# Side-chain replacements in a minibinder against NusB

The surface this binder covers is built mainly from helices, with loops at its edges, and it mixes exposed aromatic and aliphatic side chains with several glutamates. It belongs to the transcription antitermination protein NusB from Kordiimonadales. The binder is a three-helix miniprotein of 69 residues.

Target sequence: MAQKNKSGGARSAARLAAVQATYQLLMSEEPNAVLTIDEYKKHRLGKEIEGIEFAKADEKLFSDVVEGTWNRAEELNSLIGSSLKDGWSTDRLEKLIHAILLTGAYELSARPDVPTAVIITEYVDVTHAFCERQEASFVNGVLDKIGKTVRS

Starting binder: MKLSREKTKAIIKRMKKILKKAEREGSKAYYILVALYTMGQSLLKQPYPELVKEAKKLLKKAEKVRKRN

In silico complex, binder last:
């Protein structure tokens, strides 16, 4: 999966981190978005992890996506649920896929300044980091439906 | 962050899948490796020594994949 242009590298890194942070929140016994965001800003958004150098994540985008996603989770789950096939519910989703859909749905709903195709491509690319092509296709389809709902 | 034993096992299972993917992707695995390292770091503070050891093994394997490419 190719990284975007240089100016987009920081935003792509932020989205990857936001999915990871949201996944942690979904898996946590006592989730706390404020503390999770703080930990990531201190330790996980830098230019280097385990000797690997990569684009420094856009901290403002990271914070906005994680906090916004978590604060609006009920609304976002309703959007996701409406976009699933009959008989499916969001609590049946594997938690990593659920985190990707929540963060993608948030951006589609809350960031009209970012084109729909850019948001969908970014979260499909994040899915390729964690999952296989089948999961990425599923994410693409769900986010496409949500985008059509919230972005007329 | 505090995870149950069950959730820690689930994350380790996901890490194994991501590692297999990184091994398949070869020189293009760097993006996948960043995801793997971030996920593994979240496990190192958990109070399940056998699972922490397993996460550390996976991170060590990820380093070998990085060095080959």
């Amino acid at each position: 999966m190719a990284q975007k242009n240089k100016s987009g590298g920081a935003r792509s890194a932020a989205r990857l981190a936001a999915v990871q942070a949201t996944y942690q929140l979904l898996m946590s016994e006592e989730p706390n978005a404020v503390l999770t965001i703080d930990e990531y800003k201190k330790h996980r958004l830098g230019k280097e992890i385990e000797g690997i150098e990569f684009a420094k994540a856009d901290e403002k985008l990271f914070s906005d996506v994680v906090e916004g996603t978590w604060n609006r989770a009920e609304e976002l789950n309703s959007l996701i649920g409406s976009s699933l096939k009959d008989g499916w519910s969001t609590d049946r989703l594997e938690k990593l896929i659920h985190a990707i859909l929540l963060t993608g749905a948030y951006e589609l709903s809350a960031r009209p300044d970012v084109p729909t195709a850019v948001i969908i491509t970014e979260y499909v690319d994040v899915t390729h980091a964690f999952c296989e092509r089948q999961e990425a296709s599923f994410v693409n389809g769900v986010l496409d439906k949500i985008g059509k709902t919230v972005r007329s | 962050m505090k995870l149950s034993r069950e959730k820690t096992k689930a994350i380790i299972k996901r890490m194994k899948k991501i590692l297999k993917k990184a091994e398949r992707e070869g020189s293009k695995a760097y993006y996948i490796l960043v995801a793997l390292y971030t996920m593994g770091q979240s496990l190192l503070k958990q109070p399940y020594p056998e699972l922490v050891k397993e996460a550390k093994k996976l991170l060590k394997k990820a380093e070998k994949v990085r060095k080959r490419n």

All structures and outcomes here are computed, and none has been confirmed by experiment. Each mutant is built on, and compared with, the best design so far, called the reference. Replacements are always in the binder, and target residues are identified as such.

Mutant 1. The methionine 1 to lysine variant is predicted to bind the target far worse. Met1, in the opening loop, rests against target Gln24 and Ser28, whereas lysine only grazes that area. Binder Ser4 also loses its hydrogen bond to target Glu29. The charged side chain may settle poorly here and disturb the loop.

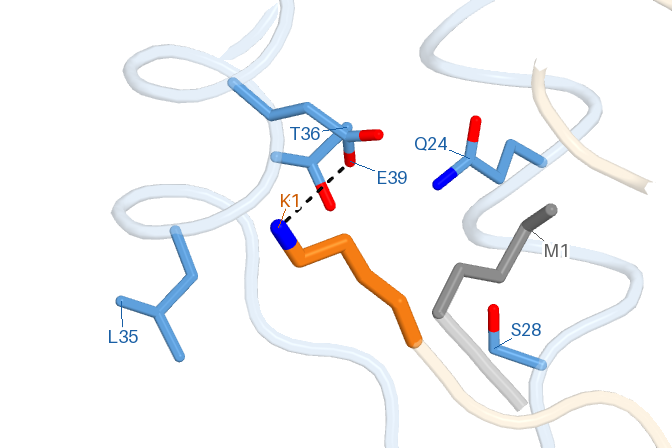
Methionine 1 to lysine near target Gln24, Ser28, Leu35, Thr36 and Glu39, with the old side chain gray, the new one orange and target residues blue. The close-ups each come from a single predicted structure, whose polar contacts are dashed; the discussion ignores those that don't recur across predictions.

Mutant 2. Leucine 3 to tyrosine, leucine 33 to aspartate and arginine 66 to tyrosine together neither help nor hurt predicted binding. Tyr3 keeps leucine's contact with target Met27, reaches target Ser28 and hydrogen bonds to target Gln24. Asp33 makes little contact, and Tyr66 lies against target Ile52 as arginine does. Binder Glu25, however, comes close to the like-charged target Glu132, so gains and costs may cancel.

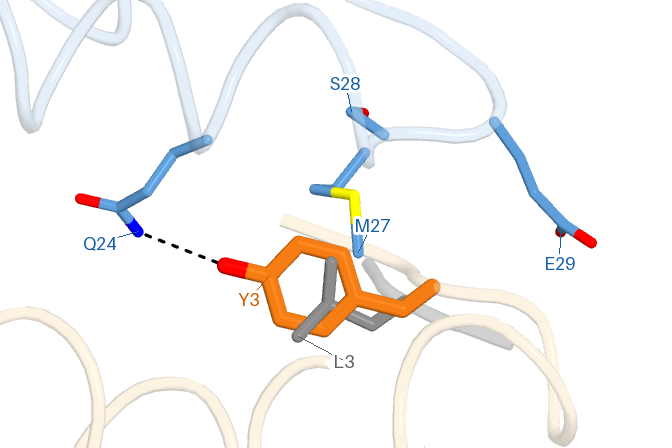
Leucine 3 to tyrosine, with target Gln24, Met27, Ser28 and Glu29.

Mutant 3. The variant with leucine 3 to alanine, isoleucine 18 to valine, lysine 21 to glycine and tyrosine 37 to arginine binds far worse in the model, which cannot place it reliably. The original residues touch target Met27, Phe130, His128 and Ile52, respectively. Three replacements shorten a side chain and the fourth adds charge, so lost packing is plausible, though none can be singled out.

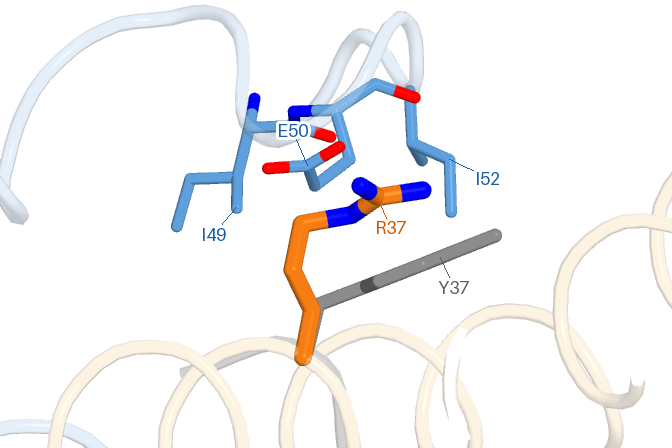
Tyrosine 37 to arginine, laid onto the reference pose, with target Ile49, Glu50 and Ile52.

Mutant 4. According to the prediction, tyrosine 31 to methionine makes the binder worse at holding the target. Tyr31, in the second helix, sits against target Leu16. Methionine meets target Ile49 instead, with the binder docked differently, which suggests that this position helps set the orientation.

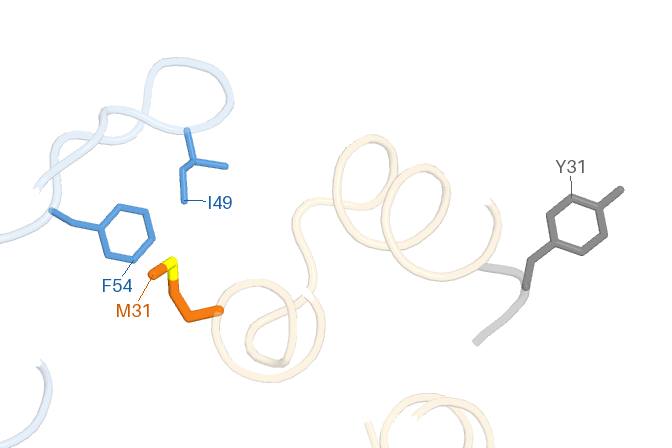
Tyrosine 31 to methionine, with the old binder laid onto the new pose, near target Ile49 and Phe54.

Mutant 5. Were the binder to take on lysine 7 to glutamate, arginine 14 to tryptophan, isoleucine 32 to threonine and serine 42 to glutamine, the expected result would be a large loss of binding. No dependable pose emerges. In the reference, Arg14 forms a salt bridge with target Glu94 and a hydrogen bond to the backbone of target Phe130. Tryptophan cannot supply that charge, but the other replacements may contribute, including the charge reversal beside target Met27 at position 7.

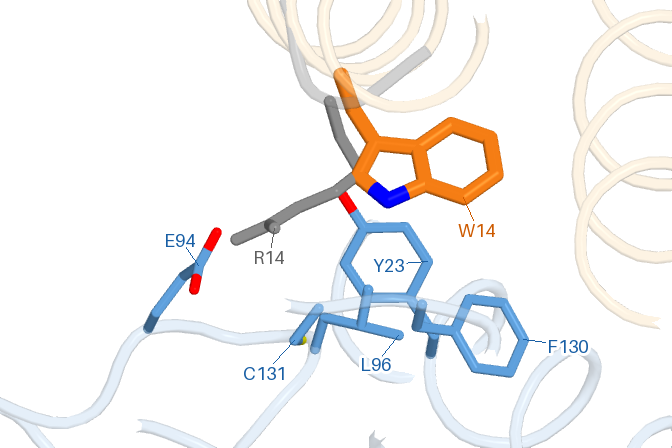
Arginine 14 to tryptophan, with target Tyr23, Glu94, Leu96, Phe130 and Cys131.

Mutant 6. The binder bearing leucine 3 to methionine is predicted to engage the target about as tightly as the reference does. The pose changes, and Met3 finds no lasting partner in place of target Met27. The contacts do not explain why this costs nothing.

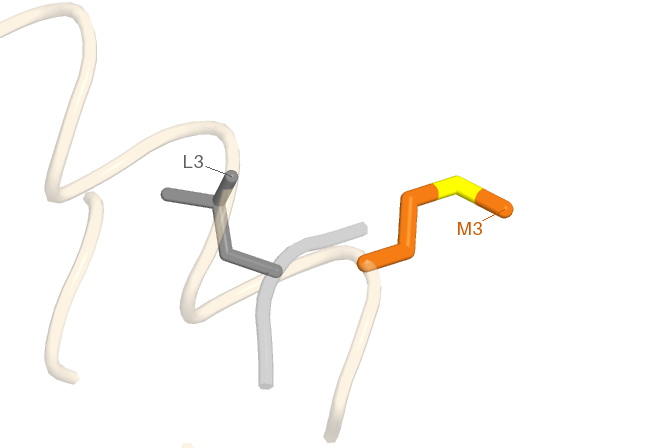
Leucine 3 to methionine, with the old binder laid onto the new pose and no target residue close enough to draw.

Mutant 7. The leucine 3 to phenylalanine variant probably binds better, by the model's estimate. The ring keeps the contact with target Met27 and extends it to target Gln24 and Ser28. A broad, rigid side chain seems to cover this patch more fully than leucine or methionine. This mutant becomes the reference.

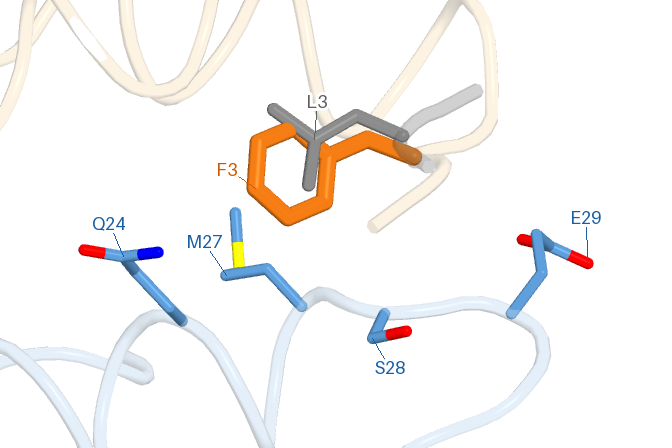
Leucine 3 to phenylalanine, with target Gln24, Met27, Ser28 and Glu29.

Mutant 8. Methionine 1 to glutamine, phenylalanine 3 to isoleucine, arginine 14 to lysine and arginine 66 to methionine together hurt predicted binding. Gln1 gains hydrogen bonds to target Asn32 and Thr36, but Ile3 retains only target Met27. Lys14 preserves the salt bridge while losing the bond to the target Phe130 backbone, and Met66 cannot bond to the target Glu50 backbone. These losses may outweigh the gains.

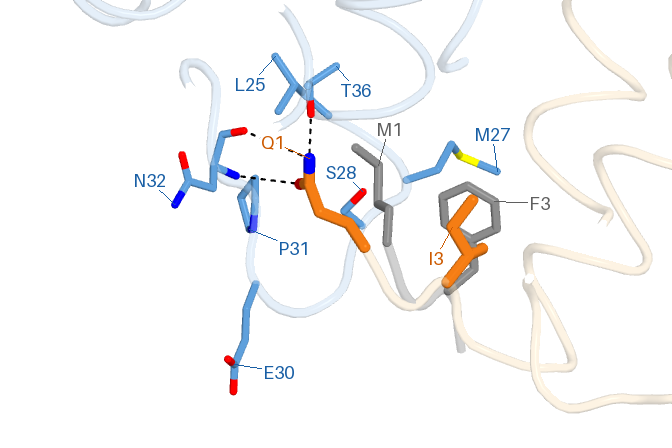
Methionine 1 to glutamine and phenylalanine 3 to isoleucine, with target residues including Met27, Ser28, Asn32 and Thr36.

Mutant 9. The variant with isoleucine 11 to alanine, isoleucine 32 to lysine, tyrosine 37 to histidine and arginine 66 to lysine is computed to bind far worse. Ala11 hardly reaches target Tyr23 and Met27, and His37 loses target Ile52. Both lysines bond to the target backbone, but binder Arg14, Lys21 and Ala35 each lose a hydrogen bond. The cost appears to be spread across the interface.

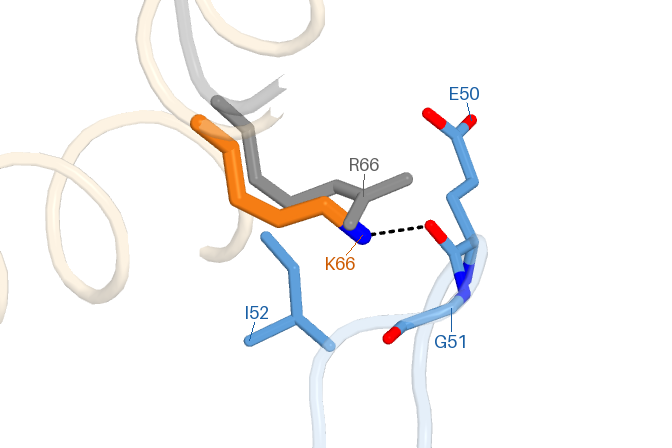
Arginine 66 to lysine, with target Glu50, Gly51 and Ile52.

Mutant 10. In the prediction, arginine 24 to aspartate, tyrosine 30 to phenylalanine, valine 34 to isoleucine and arginine 66 to methionine make the binder far worse at holding the target. Ile34 still touches target Phe54, but the salt bridge from position 24 to target Glu132 disappears. Phe30, lacking a hydroxyl, drops the hydrogen bond to the target Ala55 backbone, and Met66 drops the one to target Glu50. Losing these polar links together is a likely cause.

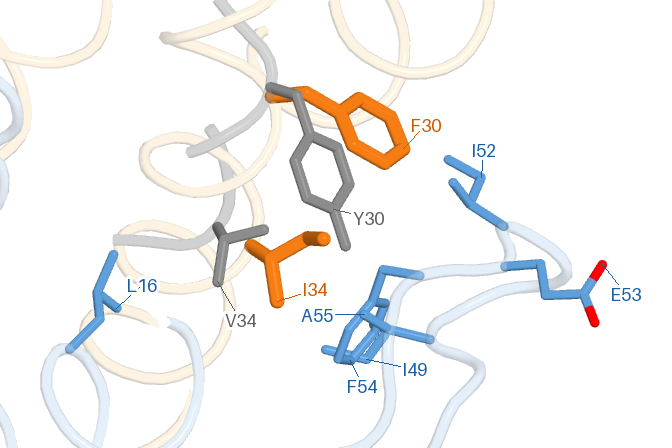
Tyrosine 30 to phenylalanine and valine 34 to isoleucine, with target residues including Ile52, Phe54 and Ala55.

Mutant 11. With isoleucine 11 to threonine, valine 34 to glutamate and leucine 59 to methionine, the expected result is a loss of binding. Thr11 hydrogen bonds to target Tyr23 but gives up target Met27. Glu34 moves from target Phe54 to target Ile49, and Met59, like leucine, has no regular partner. Binder Tyr37 also leaves target Ile52, so poorer nonpolar packing may be responsible.

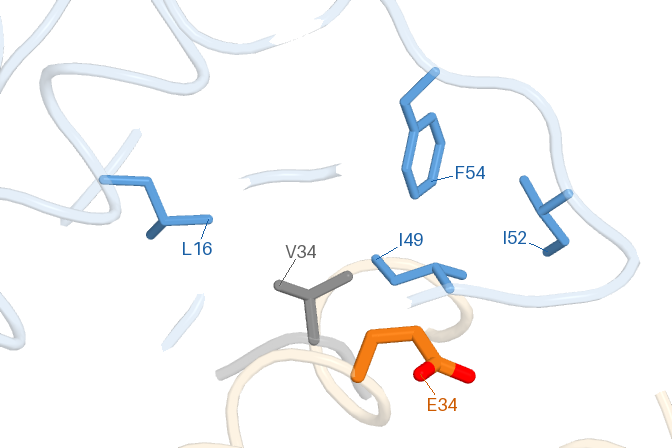
Valine 34 to glutamate, with target Leu16, Ile49, Ile52 and Phe54.

Mutant 12. The binder bearing isoleucine 11 to glutamate is predicted to engage the target far less tightly than the reference, and its placement is uncertain. Ile11, in the first helix, lies against target Tyr23 and Met27. A carboxylate buried there would shed water without gaining a positive partner, which probably explains the loss.

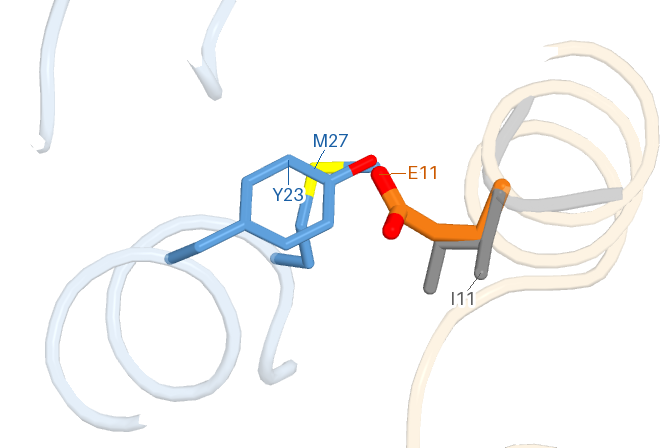
Isoleucine 11 to glutamate, laid onto the reference pose, with target Tyr23 and Met27.

Mutant 13. The variant with tyrosine 31 to arginine, isoleucine 32 to threonine and tyrosine 37 to methionine probably binds better, according to the model. Arg31 and Thr32 touch the target only lightly, loosening the earlier contacts with target Leu16 and Ala129. Met37 keeps target Glu50 and Ile52 and adds target Ile49 and Phe54. Its flexible chain may fit this largely hydrophobic loop better than a ring, although the credit belongs to the group. All three are carried forward.

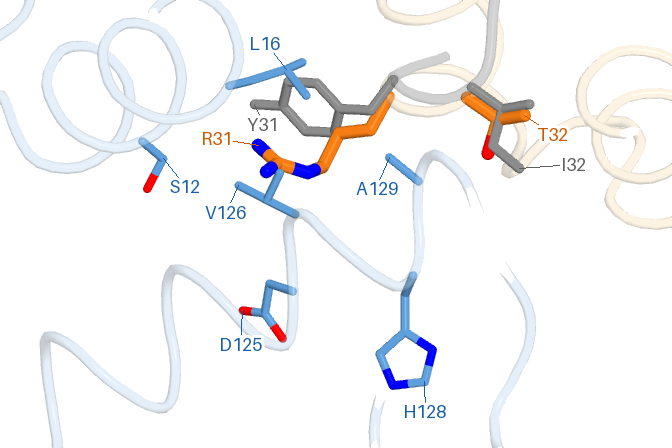
Tyrosine 31 to arginine and isoleucine 32 to threonine, with target Ser12, Leu16, Asp125, Val126, His128 and Ala129.

Mutant 14. Methionine 1 to threonine, lysine 7 to methionine and arginine 14 to tyrosine together hurt predicted binding severely. Tyr14 hydrogen bonds to target Glu94 but loses the salt bridge and the bond to target Phe130. Thr1 shifts to target Glu39 and Met7 adds target Gln24, while binder Phe3 leaves target Met27 and binder Lys2 loses its backbone bond to target Glu29. Two anchoring regions seem to weaken at once.

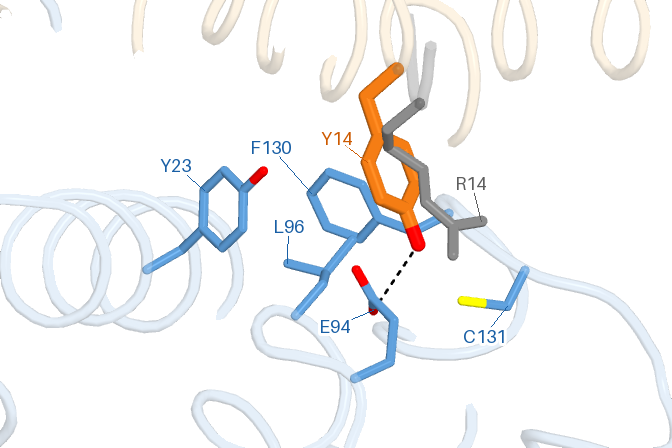
Arginine 14 to tyrosine, with target Tyr23, Glu94, Leu96, Phe130 and Cys131.

Mutant 15. The lysine 2 to arginine variant binds far worse in the model and has no trustworthy pose. Lys2 holds target Glu29 through a backbone-to-backbone hydrogen bond, which arginine could also make, and the charge is unchanged. The contacts leave this result unexplained.

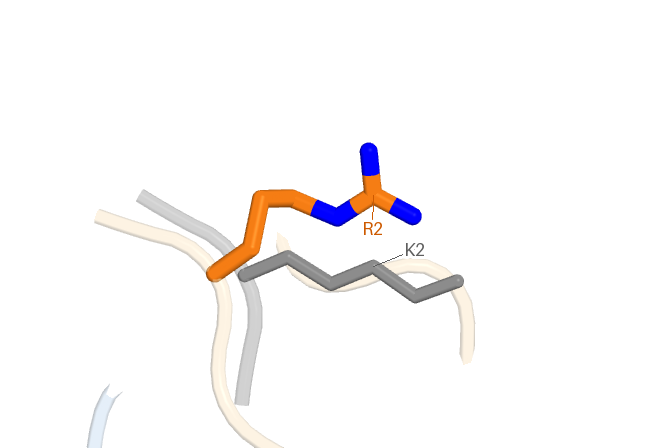
Lysine 2 to arginine, laid onto the reference pose, with no target residue near enough to draw.

Mutant 16. According to the prediction, methionine 1 to glutamine, isoleucine 11 to alanine, valine 34 to glutamate and leucine 59 to methionine make the binder better at holding the target. Gln1 and Ala11 make only faint contacts. Glu34 keeps valine's partners, target Leu16 and Phe54, and Met59 reaches target Glu50 from the third helix. Binder Arg31 gains a hydrogen bond to the target Ser12 backbone. Each replacement has appeared in a losing mutant, so their value seems to depend on the residues around them. This mutant becomes the reference.

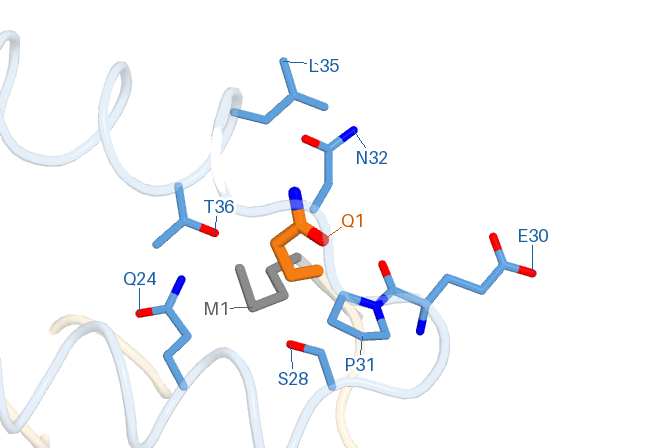
Methionine 1 to glutamine, with target residues including Gln24, Ser28, Asn32 and Thr36.

Mutant 17. Were the binder to take on arginine 24 to lysine, the expected result would be essentially no change in binding. The salt bridge to target Glu132 is lost and nothing replaces it. That pairing apparently contributes little, at least while position 24 stays positive.

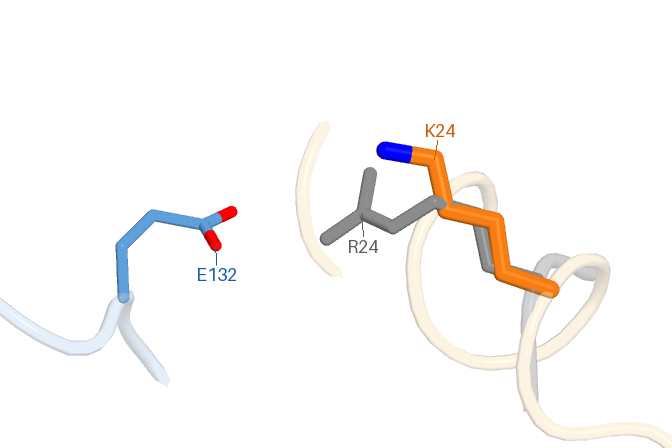
Arginine 24 to lysine, with target Glu132.

Mutant 18. The binder bearing glutamine 1 to serine, glutamate 34 to aspartate, glutamine 41 to arginine and glutamate 63 to aspartate is predicted to engage the target far less tightly than the reference. Gln41 hydrogen bonds to target Arg44, whereas Arg41 puts a positive charge beside it, a likely source of repulsion. The shorter Asp34 loses target Leu16, and binder Tyr30 and Arg31 lose their bonds to the target backbone. Ser1 gains a bond to target Ser28, and Asp63 has no lasting contact.

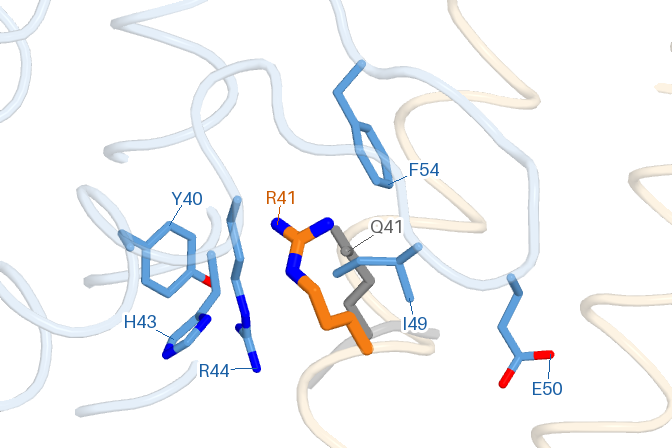
Glutamine 41 to arginine, with target Tyr40, His43, Arg44, Ile49, Glu50 and Phe54.

The best design overall is mutant 16, which is predicted to bind far better than the start, with a confidently modelled interface. It carries Gln1, Phe3, Ala11, Arg31, Thr32, Glu34, Met37 and Met59.

Final binder: QKFSREKTKAAIKRMKKILKKAEREGSKAYRTLEALMTMGQSLLKQPYPELVKEAKKLMKKAEKVRKRN

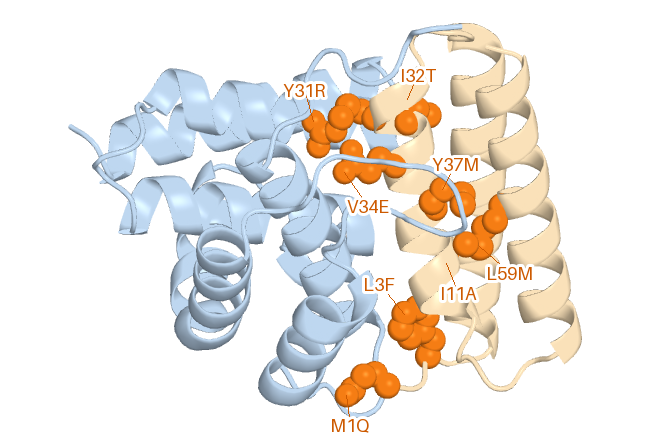
The final complex, with the target pale blue, the binder pale orange and the side chains that differ from the start as orange spheres.

The predictions favor nonpolar cover for the target's exposed hydrophobic residues. Binder Phe3 against target Gln24 and Met27 is the only gain traced to a single replacement. Binder Ile18, Ala35 and Met39 cover target Phe130, while flexible Met37 spans target Ile49, Ile52 and Phe54. Position 11 can be small, provided it is uncharged.

Around this packing, the favored designs keep specific polar partners: binder Arg14 for target Glu94 and the Phe130 backbone, Tyr30 and Arg31 for the backbones of target Ala55 and Ser12, and neutral Thr38, Gln41 and Ser42 for target Arg44. The predictions argue against lysine at binder position 1, arginine at 2, glutamate at 11 and, in the starting design, methionine at 31. Replacing Arg14 or placing a positive charge at 41 also looks unfavorable, although those replacements appear only alongside others.